User: A tyrosine near the C-terminus marks the binding site on my target, hydroxyisourate hydrolase from leotiomyceta.

The target sequence is: MPRNPTSEHSHERLQAVSSQITPQSTSPLHITKMAERDPITCHALDTTTGRPASGINVSLICLSEESTIFRAITNADGRIANWRNEQDNVASKKVGELIVEGGKIKNQNLPMGSTMWKLRFETGAYYGYENTFFPCVELNFVVKEGEHFHVPLLLGPYSYTTYRGS

The starting 69-residue minibinder is: NNSSGGYRYMPVIHVEPLPDGSYKLKVLVLRLDKDGEIQTSPMLPLEAEDEEDLREVIREVREAVDRLN

The two are predicted to dock like this:
């Protein structure tokens, strides 16, 4: 009466997985005008829970012209759509303005119209410094004038992933 | 299949070995669009009896997710 229990388990588990793995959409109740979002946005997911990584302090740094620093905190959906210039005065520039101004400056390794940026996620404060390998996560990337750049972070306390579609 | 509506599905599989030589797994499936947006499935708990079964569970999860792509 020998059985291949892995074959039967495989069939049952496969059916259970197939029925339960469809990701769910977020609520459509909030409407944000596209023209009001900064050209650089991000989204953090906590992979240990499958939920948004809400409440992370994030810095966005322009590296191409003057190392201008912007700050924000991920919202209840783990997202940042708008940034505050750290200087926050009437002379301070917005993200979109720096993309245009920085894109006019020749960079040895970048085509015209491109700027280099960095995101710094304060992941140590988020998990507790003793509960993660990462006191912070920094992502360097290039932004081209006239495009929108959304930067995802799949965050865990001991690993992380980001990606870019074509 | 990268052209399925601009979405790509990938699994995240957490594996915890237990003292009796079995394994506890938690599976999260991500839907990633071309613009970097992320959506998630509910966390699905699974079990595996031993290392051979663990490899089979991982293969089953990969196959199920591949059908979404």
């Amino acid at each position: 009466m020998p059985r291949n229990p892995t074959s039967e388990h495989s069939h049952e588990r496969l059916q259970a997985v197939s029925s339960q793995i469809t990701p769910q959409s977020t609520s459509p109740l909030h409407i944000t005008k596209m023209a009001e979002r900064d050209p650089i946005t991000c989204h953090a997911l906590d992979t240990t829970t499958g939920r948004p990584a809400s409440g992370i302090n994030v810095s966005l740094i322009c590296l191409s012209e003057e190392s201008t620093i912007f700050r924000a905190i991920t919202n209840a959906d783990g997202r940042i759509a708008n940034w505050r210039n750290e200087q926050d005065n009437v002379a301070s520039k917005k993200v979109g303005e720096l993309i245009v101004e920085g894109g006019k400056i020749k960079n040895q390794n970048l085509p015209m119209g491109s700027t280099m940026w960095k995101l710094r996620f304060e992941t140590g404060a988020y998990y507790g410094y003793e509960n993660t390998f990462f006191p912070c996560v920094e992502l360097n990337f290039v932004v081209k004038e006239g495009e929108h750049f959304h930067v995802p972070l799949l965050l865990g306390p001991y690993s992380y992933t980001t990606y870019r579609g074509s | 299949n990268n052209s399925s509506g601009g979405y790509r599905y990938m699994p995240v599989i957490h594996v915890e070995p237990l003292p009796d030589g079995s394994y506890k797994l938690k599976v999260l499936v991500l839907r990633l669009d071309k613009d970097g947006e992320i959506q998630t499935s509910p966390m699905l708990p699974l079990e595996a009896e031993d290392e051979e079964d663990l490899r089979e569970v991982i293969r089953e999860v990969r196959e199920a997710v591949d059908r979404l792509n």

How do they meet?

Model: The binder's strands lie against that tyrosine, Tyr163, and target His43, Leu45 and Leu154, while its helix meets the target helix bearing Arg13. All structures and outcomes here are computed predictions, untested by experiment.

User: The first trial is p.Tyr9Leu/p.Thr40Ser/p.Met43Asn/p.Glu56Gln. On the target, binder Tyr9 touches Pro23, binder Thr40 meets Gln24, Leu45 and Gly50, binder Met43 touches Thr49, and binder Glu56 meets Thr6 and Ser10. What happens to the interaction?

Model: It is predicted to loosen, so the start remains the running best. No reliable pose emerges. Trimming several packing side chains may be responsible, but none can be singled out.

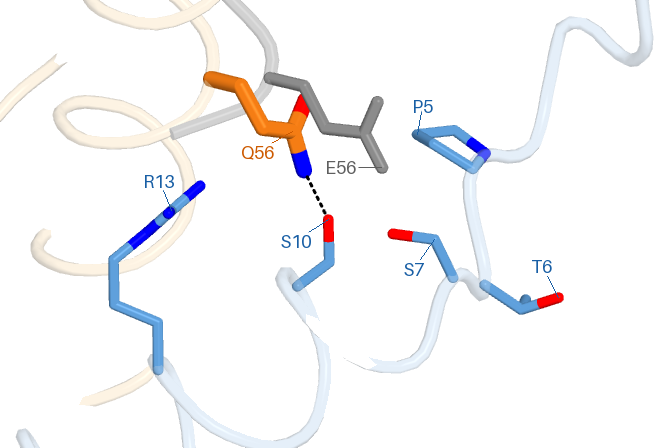
Binder p.Glu56Gln near target Thr6, Ser10 and Arg13, with the old side chain gray, the new one orange and target residues blue. These views use one predicted model apiece and draw its polar contacts as dashes; the description keeps to bonds found in a majority of the models.

User: Binder Glu37 contacts target Arg79 and Tyr163, and binder Ile38 rests against target His43, Leu45, Pro152 and Leu154. In what direction, if any, does p.Glu37Asp/p.Ile38Phe move binding?

Model: Upward, in the prediction, and both mutations carry forward. Binder Asp37 keeps the salt bridge to target Arg79 and adds hydrogen bonds to target His43 and His150. Binder Phe38 covers the same patch as before, its backbone bonding to target Arg79. The shorter acid probably fits between the histidines while the ring fills the patch more fully.

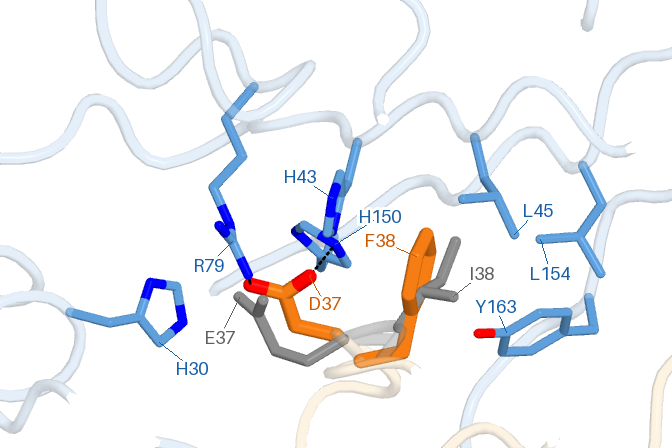
Binder p.Glu37Asp/p.Ile38Phe with target His43, Leu45, Arg79 and His150.

User: Binder Leu32 leans on target Tyr163, and binder Glu49 has no lasting contact. Would p.Leu32Trp/p.Glu49Asp beat the running best?

Model: Probably not; it is predicted to fall far short and is dropped. Its placement is uncertain, though tryptophan may be too bulky beside the tyrosine.

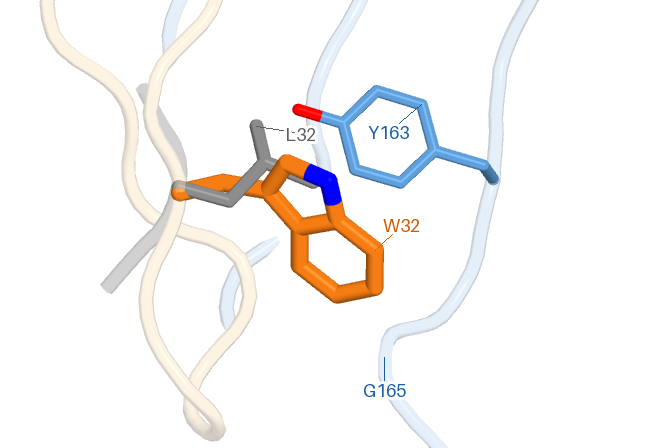
Binder p.Leu32Trp with target Tyr163 and Gly165.

User: Binder Phe38 covers the patch around target Leu45, and binder Gln39 grazes target Pro23, Ser25 and Arg79. Is p.Phe38Leu/p.Gln39Lys a stronger or weaker binder?

Model: Much weaker, as modelled, and not kept. No dependable arrangement appears. Leucine may underfill the patch, or lysine may be repelled by target Arg79.

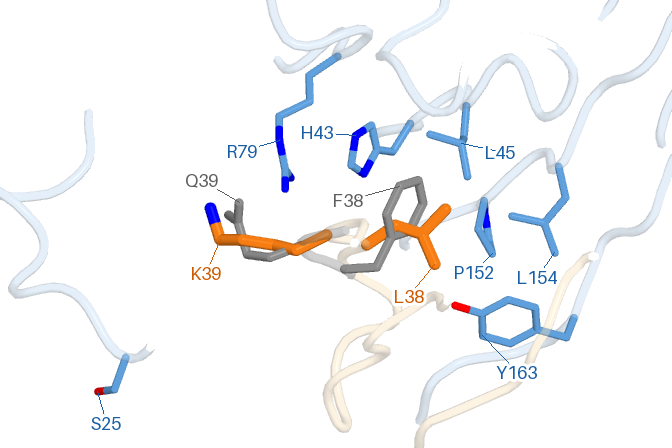
Binder p.Phe38Leu/p.Gln39Lys with target Ser25, His43, Leu45 and Arg79.

User: Binder Asp37 and Phe38 both meet target His43 and its neighbours, binder Pro42 brushes target Gln20, and binder Gly6 has no regular partner. With p.Gly6Tyr/p.Asp37Glu/p.Phe38Ile/p.Pro42Arg, does binding remain the same?

Model: No, predicted binding decreases, and the running best stands. The binder shifts, and its Arg42 bonds to the backbone of target Gln20. However, binder Glu37 lacks the histidine hydrogen bonds and binder Ile38 misses target Pro152 and Leu154, losses that plausibly outweigh the gains.

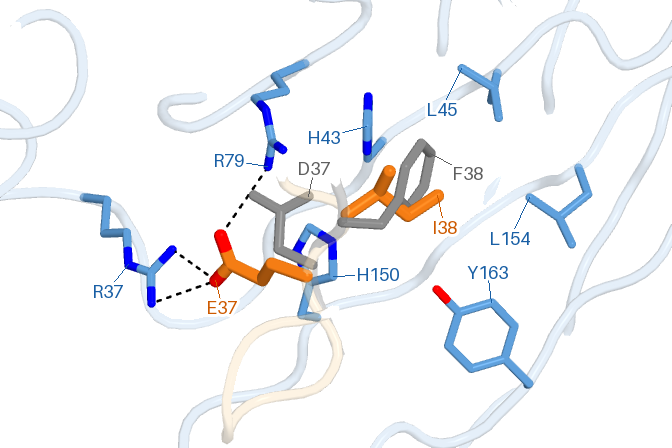
Binder p.Asp37Glu/p.Phe38Ile with target Arg37, His43, Leu45 and Arg79.

User: Binder Leu30 sits against target Leu154, and binder Arg67 hydrogen-bonds to target Ser18. Is p.Leu30Lys/p.Arg67Tyr a better binder than the running best?

Model: No, it is predicted to be far poorer and is set aside. It finds no convincing position. A charge against the hydrophobic leucine is a likely cost, though replacing the helix's arginine may also matter.

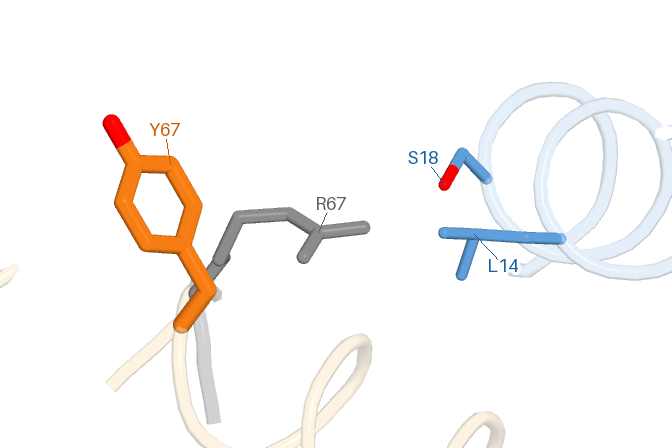
Binder p.Arg67Tyr, laid onto the earlier design's pose, with target Leu14 and Ser18.

User: Binder Asp35, in a loop, pairs with target Arg37, binder Glu47 skims target Arg13, and binder Gly5 and Glu63 lack stable contacts. What does p.Gly5Asp/p.Asp35Glu/p.Glu47Thr/p.Glu63Gln do to the interaction?

Model: It tightens the modelled interaction, giving a new running best. Binder Glu35 keeps the salt bridge, binder Gln63 just reaches target Leu14, and the other two hold nothing consistently. These contacts do not explain the gain.

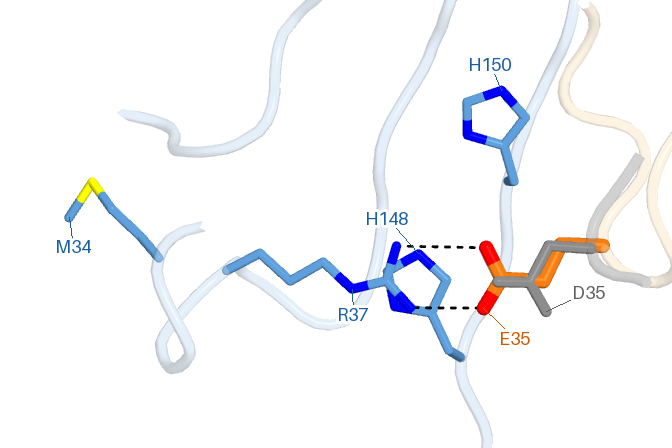
Binder p.Asp35Glu with target Met34, Arg37, His148 and His150.

User: Binder Leu44 lies on target Val17 and Gln20, and binder Asp53 forms a salt bridge with target Arg13. Which way, if any, does p.Leu44Ala/p.Asp53Pro move binding?

Model: Sharply downward, by prediction, so neither is kept. Both positions lose their contacts and the binder shifts. Alanine probably offers too little surface, while proline removes the charge and may disturb the helix.

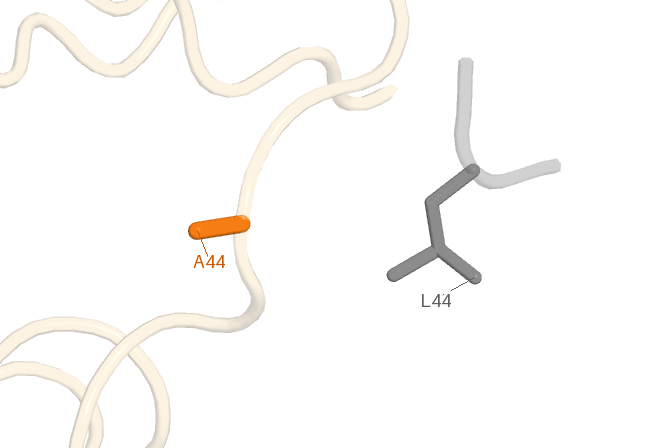
Binder p.Leu44Ala, with the old binder laid onto the new pose and no target residue close enough to draw.

User: Binder Thr40 touches target Leu45, while binder Glu52 has no persistent partner. If built, would p.Thr40Ala/p.Glu52Lys beat the running best?

Model: Probably not; it is expected to trail badly and is discarded. Its pose is unresolved. Like the earlier serine, alanine lacks the branching that may support packing against the leucine, although the charge reversal could contribute.

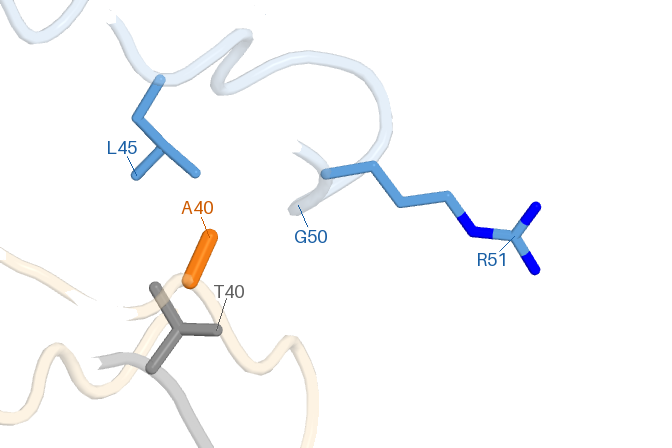
Binder p.Thr40Ala, laid onto the earlier design's pose, with target Leu45, Gly50 and Arg51.

User: Binder Glu35 pairs with target Arg37, and binder Phe38 contacts target His43, Leu45, Pro152 and Leu154. Would you call p.Glu35Gln/p.Phe38Tyr stronger or weaker?

Model: Far weaker in the prediction, leaving the running best unchanged. Without a trustworthy pose, two explanations remain plausible: glutamine cannot form the salt bridge, and tyrosine brings a hydroxyl into a largely nonpolar patch.

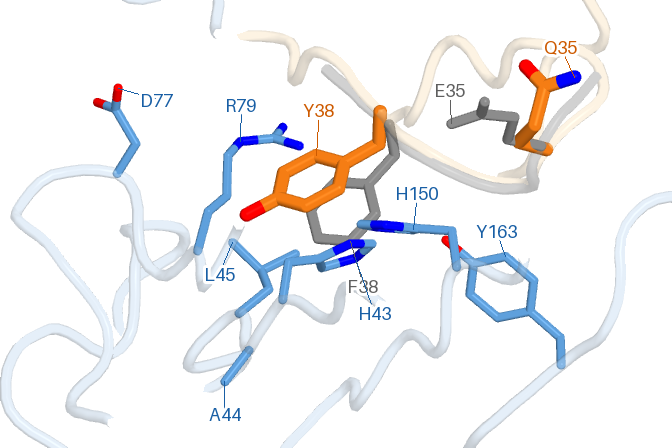
Binder p.Glu35Gln/p.Phe38Tyr with target His43, Leu45, Arg79 and His150.

User: Binder Glu35, Asp37 and Glu60 pair with target Arg37, Arg79 and Arg13 respectively, and binder Leu44 meets target Val17 and Gln20. Does binding stay the same with p.Glu35Asp/p.Asp37Glu/p.Leu44Pro/p.Glu60Gln?

Model: No, computed binding drops steeply, and the set is dropped. The binder cannot be placed with confidence. Proline may distort its strand, glutamine removes a charge, and the longer acid at position 37 may miss the target's histidines.

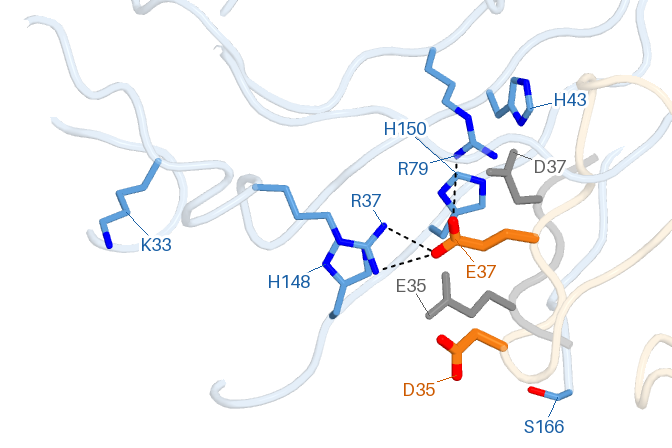
Binder p.Glu35Asp/p.Asp37Glu with target Arg37, His43, Arg79 and His150.

User: Binder Phe38 occupies its patch, binder Gln39 brushes target Pro23, Gln24 and Ser27, binder Ala64 grazes the target helix, and binder Leu68 touches target Ile21. Is p.Phe38Tyr/p.Gln39Tyr/p.Ala64Ser/p.Leu68Ile better than the running best?

Model: No, it is modelled as a much poorer binder and goes no further. No clear pose results. Tyrosine at position 38 now features in two large losses, which casts suspicion on its hydroxyl without isolating it.

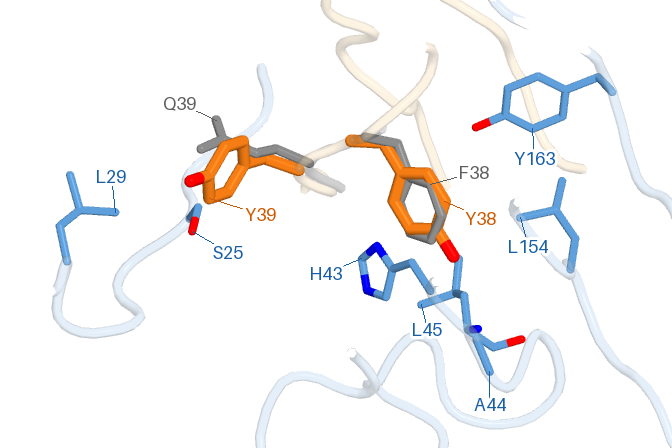
Binder p.Phe38Tyr/p.Gln39Tyr with target Ser25, Leu29, His43 and Leu45.

User: On the binder's helix, Glu60 bonds to target Ser10 and Arg13, and Gln63 lightly meets target Leu14. What does p.Glu60Asp/p.Gln63Met do to the interaction?

Model: Nothing notable; the predicted interaction holds, and the running best stays. Binder Asp60 loses target Ser10 but retains the salt bridge, while binder Met63 settles against target Leu14. Either the serine contact matters little or the new packing offsets its loss.

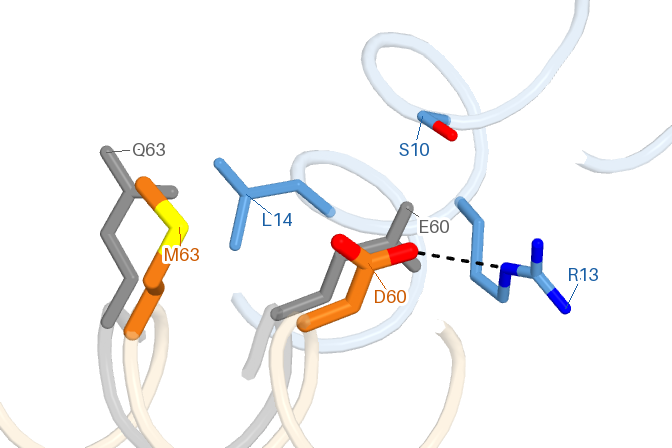
Binder p.Glu60Asp/p.Gln63Met with target Ser10, Arg13 and Leu14.

User: Binder Asp37 engages target His43, Arg79 and His150, next to binder Phe38 on the patch around target Leu45. In what direction, if any, does p.Asp37Glu/p.Phe38Ile move binding?

Model: Far downward, as computed, so the reversal is not kept. It yields no reliable pose. Restoring only these two starting residues suggests that the short acid and aromatic ring matter greatly, though their separate shares remain unknown.

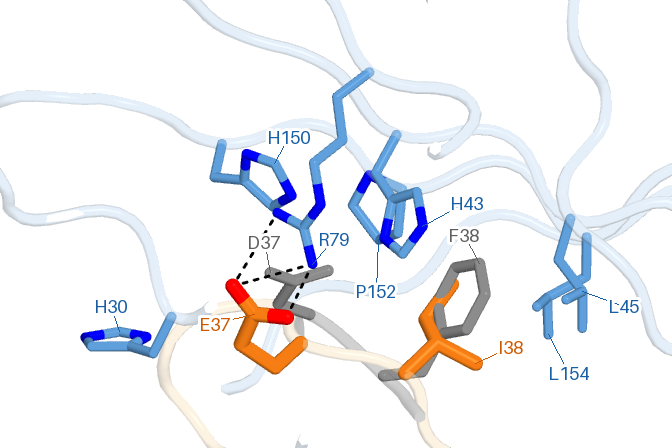
Binder p.Asp37Glu/p.Phe38Ile with target His43, Arg79, His150 and Pro152.

User: Binder His14 currently has no steady partner, and binder Leu32 rests on target Tyr163. Would p.His14Asn/p.Leu32Ile beat the running best?

Model: Most likely, yes; predicted binding improves and both carry forward. Binder Asn14 hydrogen-bonds to the backbone of target Thr47, which binder Val12 now touches too. Binder Ile32 keeps the tyrosine contact. The smaller asparagine may let the first strand sit closer.

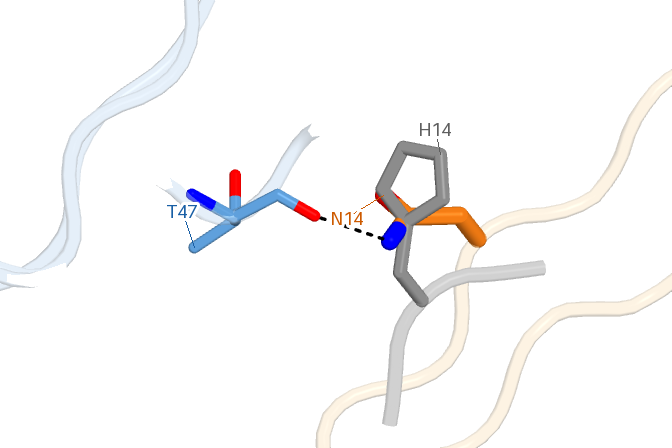
Binder p.His14Asn with target Thr47.

User: Binder Leu28, Gln39 and Thr40 contact target Gly50, Gln24 and Leu45 respectively, and binder Pro42 skims target Val17. Is p.Leu28Met/p.Gln39Glu/p.Thr40Val/p.Pro42Val stronger or weaker?

Model: Stronger, by prediction, and it becomes the running best. Binder Met28 spans target Thr47 and Gly50, while binder Glu39, Val40 and Val42 meet target Leu29, Leu45 and Ile21 respectively. The backbone of binder Phe38 gains bonds to target His43 and Arg79, though binder Asn14 loses its hydrogen bond. Valine preserves threonine's branching and suits strands better than proline, which may steady this edge.

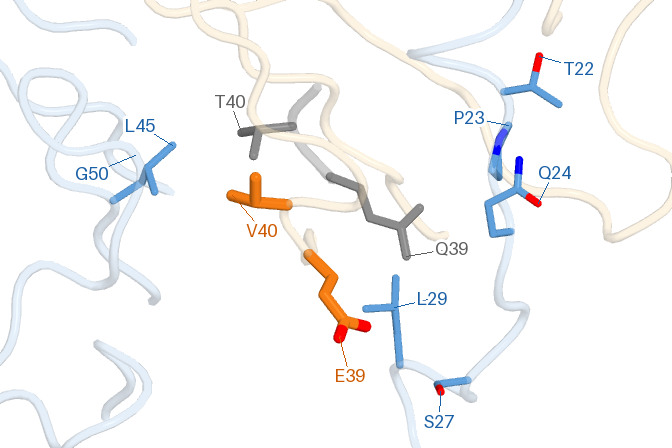
Binder p.Gln39Glu/p.Thr40Val with target Gln24, Leu29, Leu45 and Gly50.

User: Binder Leu30 touches target Leu154. Binder Asp53 and Glu60 form salt bridges with target Arg13, which binder Thr47 grazes. With p.Leu30Val/p.Thr47Asp/p.Asp53Thr/p.Glu60Trp, does binding remain the same?

Model: No, it is expected to decrease, so the running best holds. Binder Trp60 lies against target Leu14 and Ser18, but both salt bridges vanish, and binder Val30 only brushes target Leu45. The added bulk probably cannot repay the lost charge pairing and leucine contact.

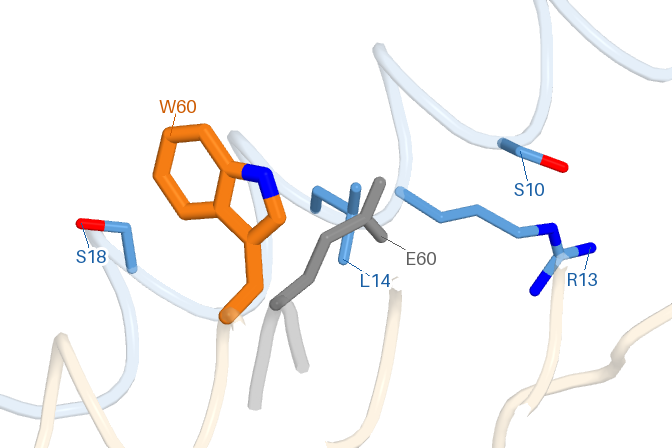
Binder p.Glu60Trp with target Ser10, Arg13, Leu14 and Ser18.

User: Binder Val12 meets target Thr47, and binder Asp33 meets target Leu29. Is p.Val12Phe/p.Asp33Leu a better binder than the running best?

Model: No, it is predicted to be far poorer and is not adopted. Binder Phe12 adds contact with target Leu154, but binder Leu33 disengages, and hydrogen bonds to target Ser25, His43 and Ser166 disappear. The ring may crowd the sheet, or the aspartate may have supported the adjoining binder loop.

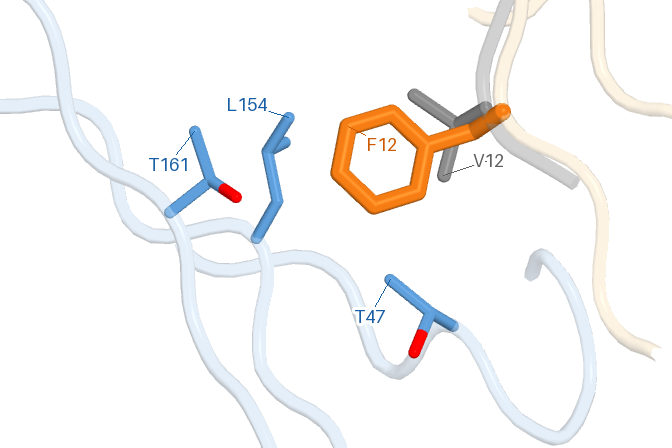
Binder p.Val12Phe with target Thr47, Leu154 and Thr161.

User: Which design is best overall, and what does this target want?

Model: The design from the sixteenth trial, which has a confidently modelled interface and is predicted to bind far better than the start. Its sequence is: NNSSDGYRYMPVINVEPLPDGSYKLKVMVLRIDKEGDFEVSVMLPLTAEDEEDLREVIREVRQAVDRLN

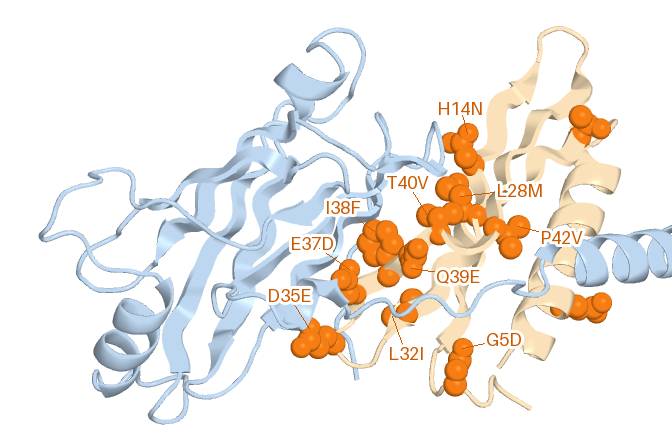
The whole final complex, with the target pale blue, the binder pale orange and side chains that differ from the start as orange spheres.

The predictions favor a short acid beside a plain aromatic ring: binder Asp37 for target His43, Arg79 and His150, and binder Phe38 for target His43, Leu45, Pro152 and Leu154. Around them, they favor moderately sized hydrophobic side chains, with binder Met28, Leu30, Ile32, Val40 and Val42 against target Thr47, Leu154, Tyr163, Leu45 and Ile21 respectively. They also favor keeping acids opposite arginines, at binder position 35 for target Arg37 and binder positions 53 and 60 for target Arg13.

Predicted binding suffers in binders that replace Phe38, lengthen Asp37, put large rings at 12 or 32, shorten or charge Leu30, trim 40 or 44, or place proline at 44 or 53. Every trial combines mutations, so each single-position preference is an inference.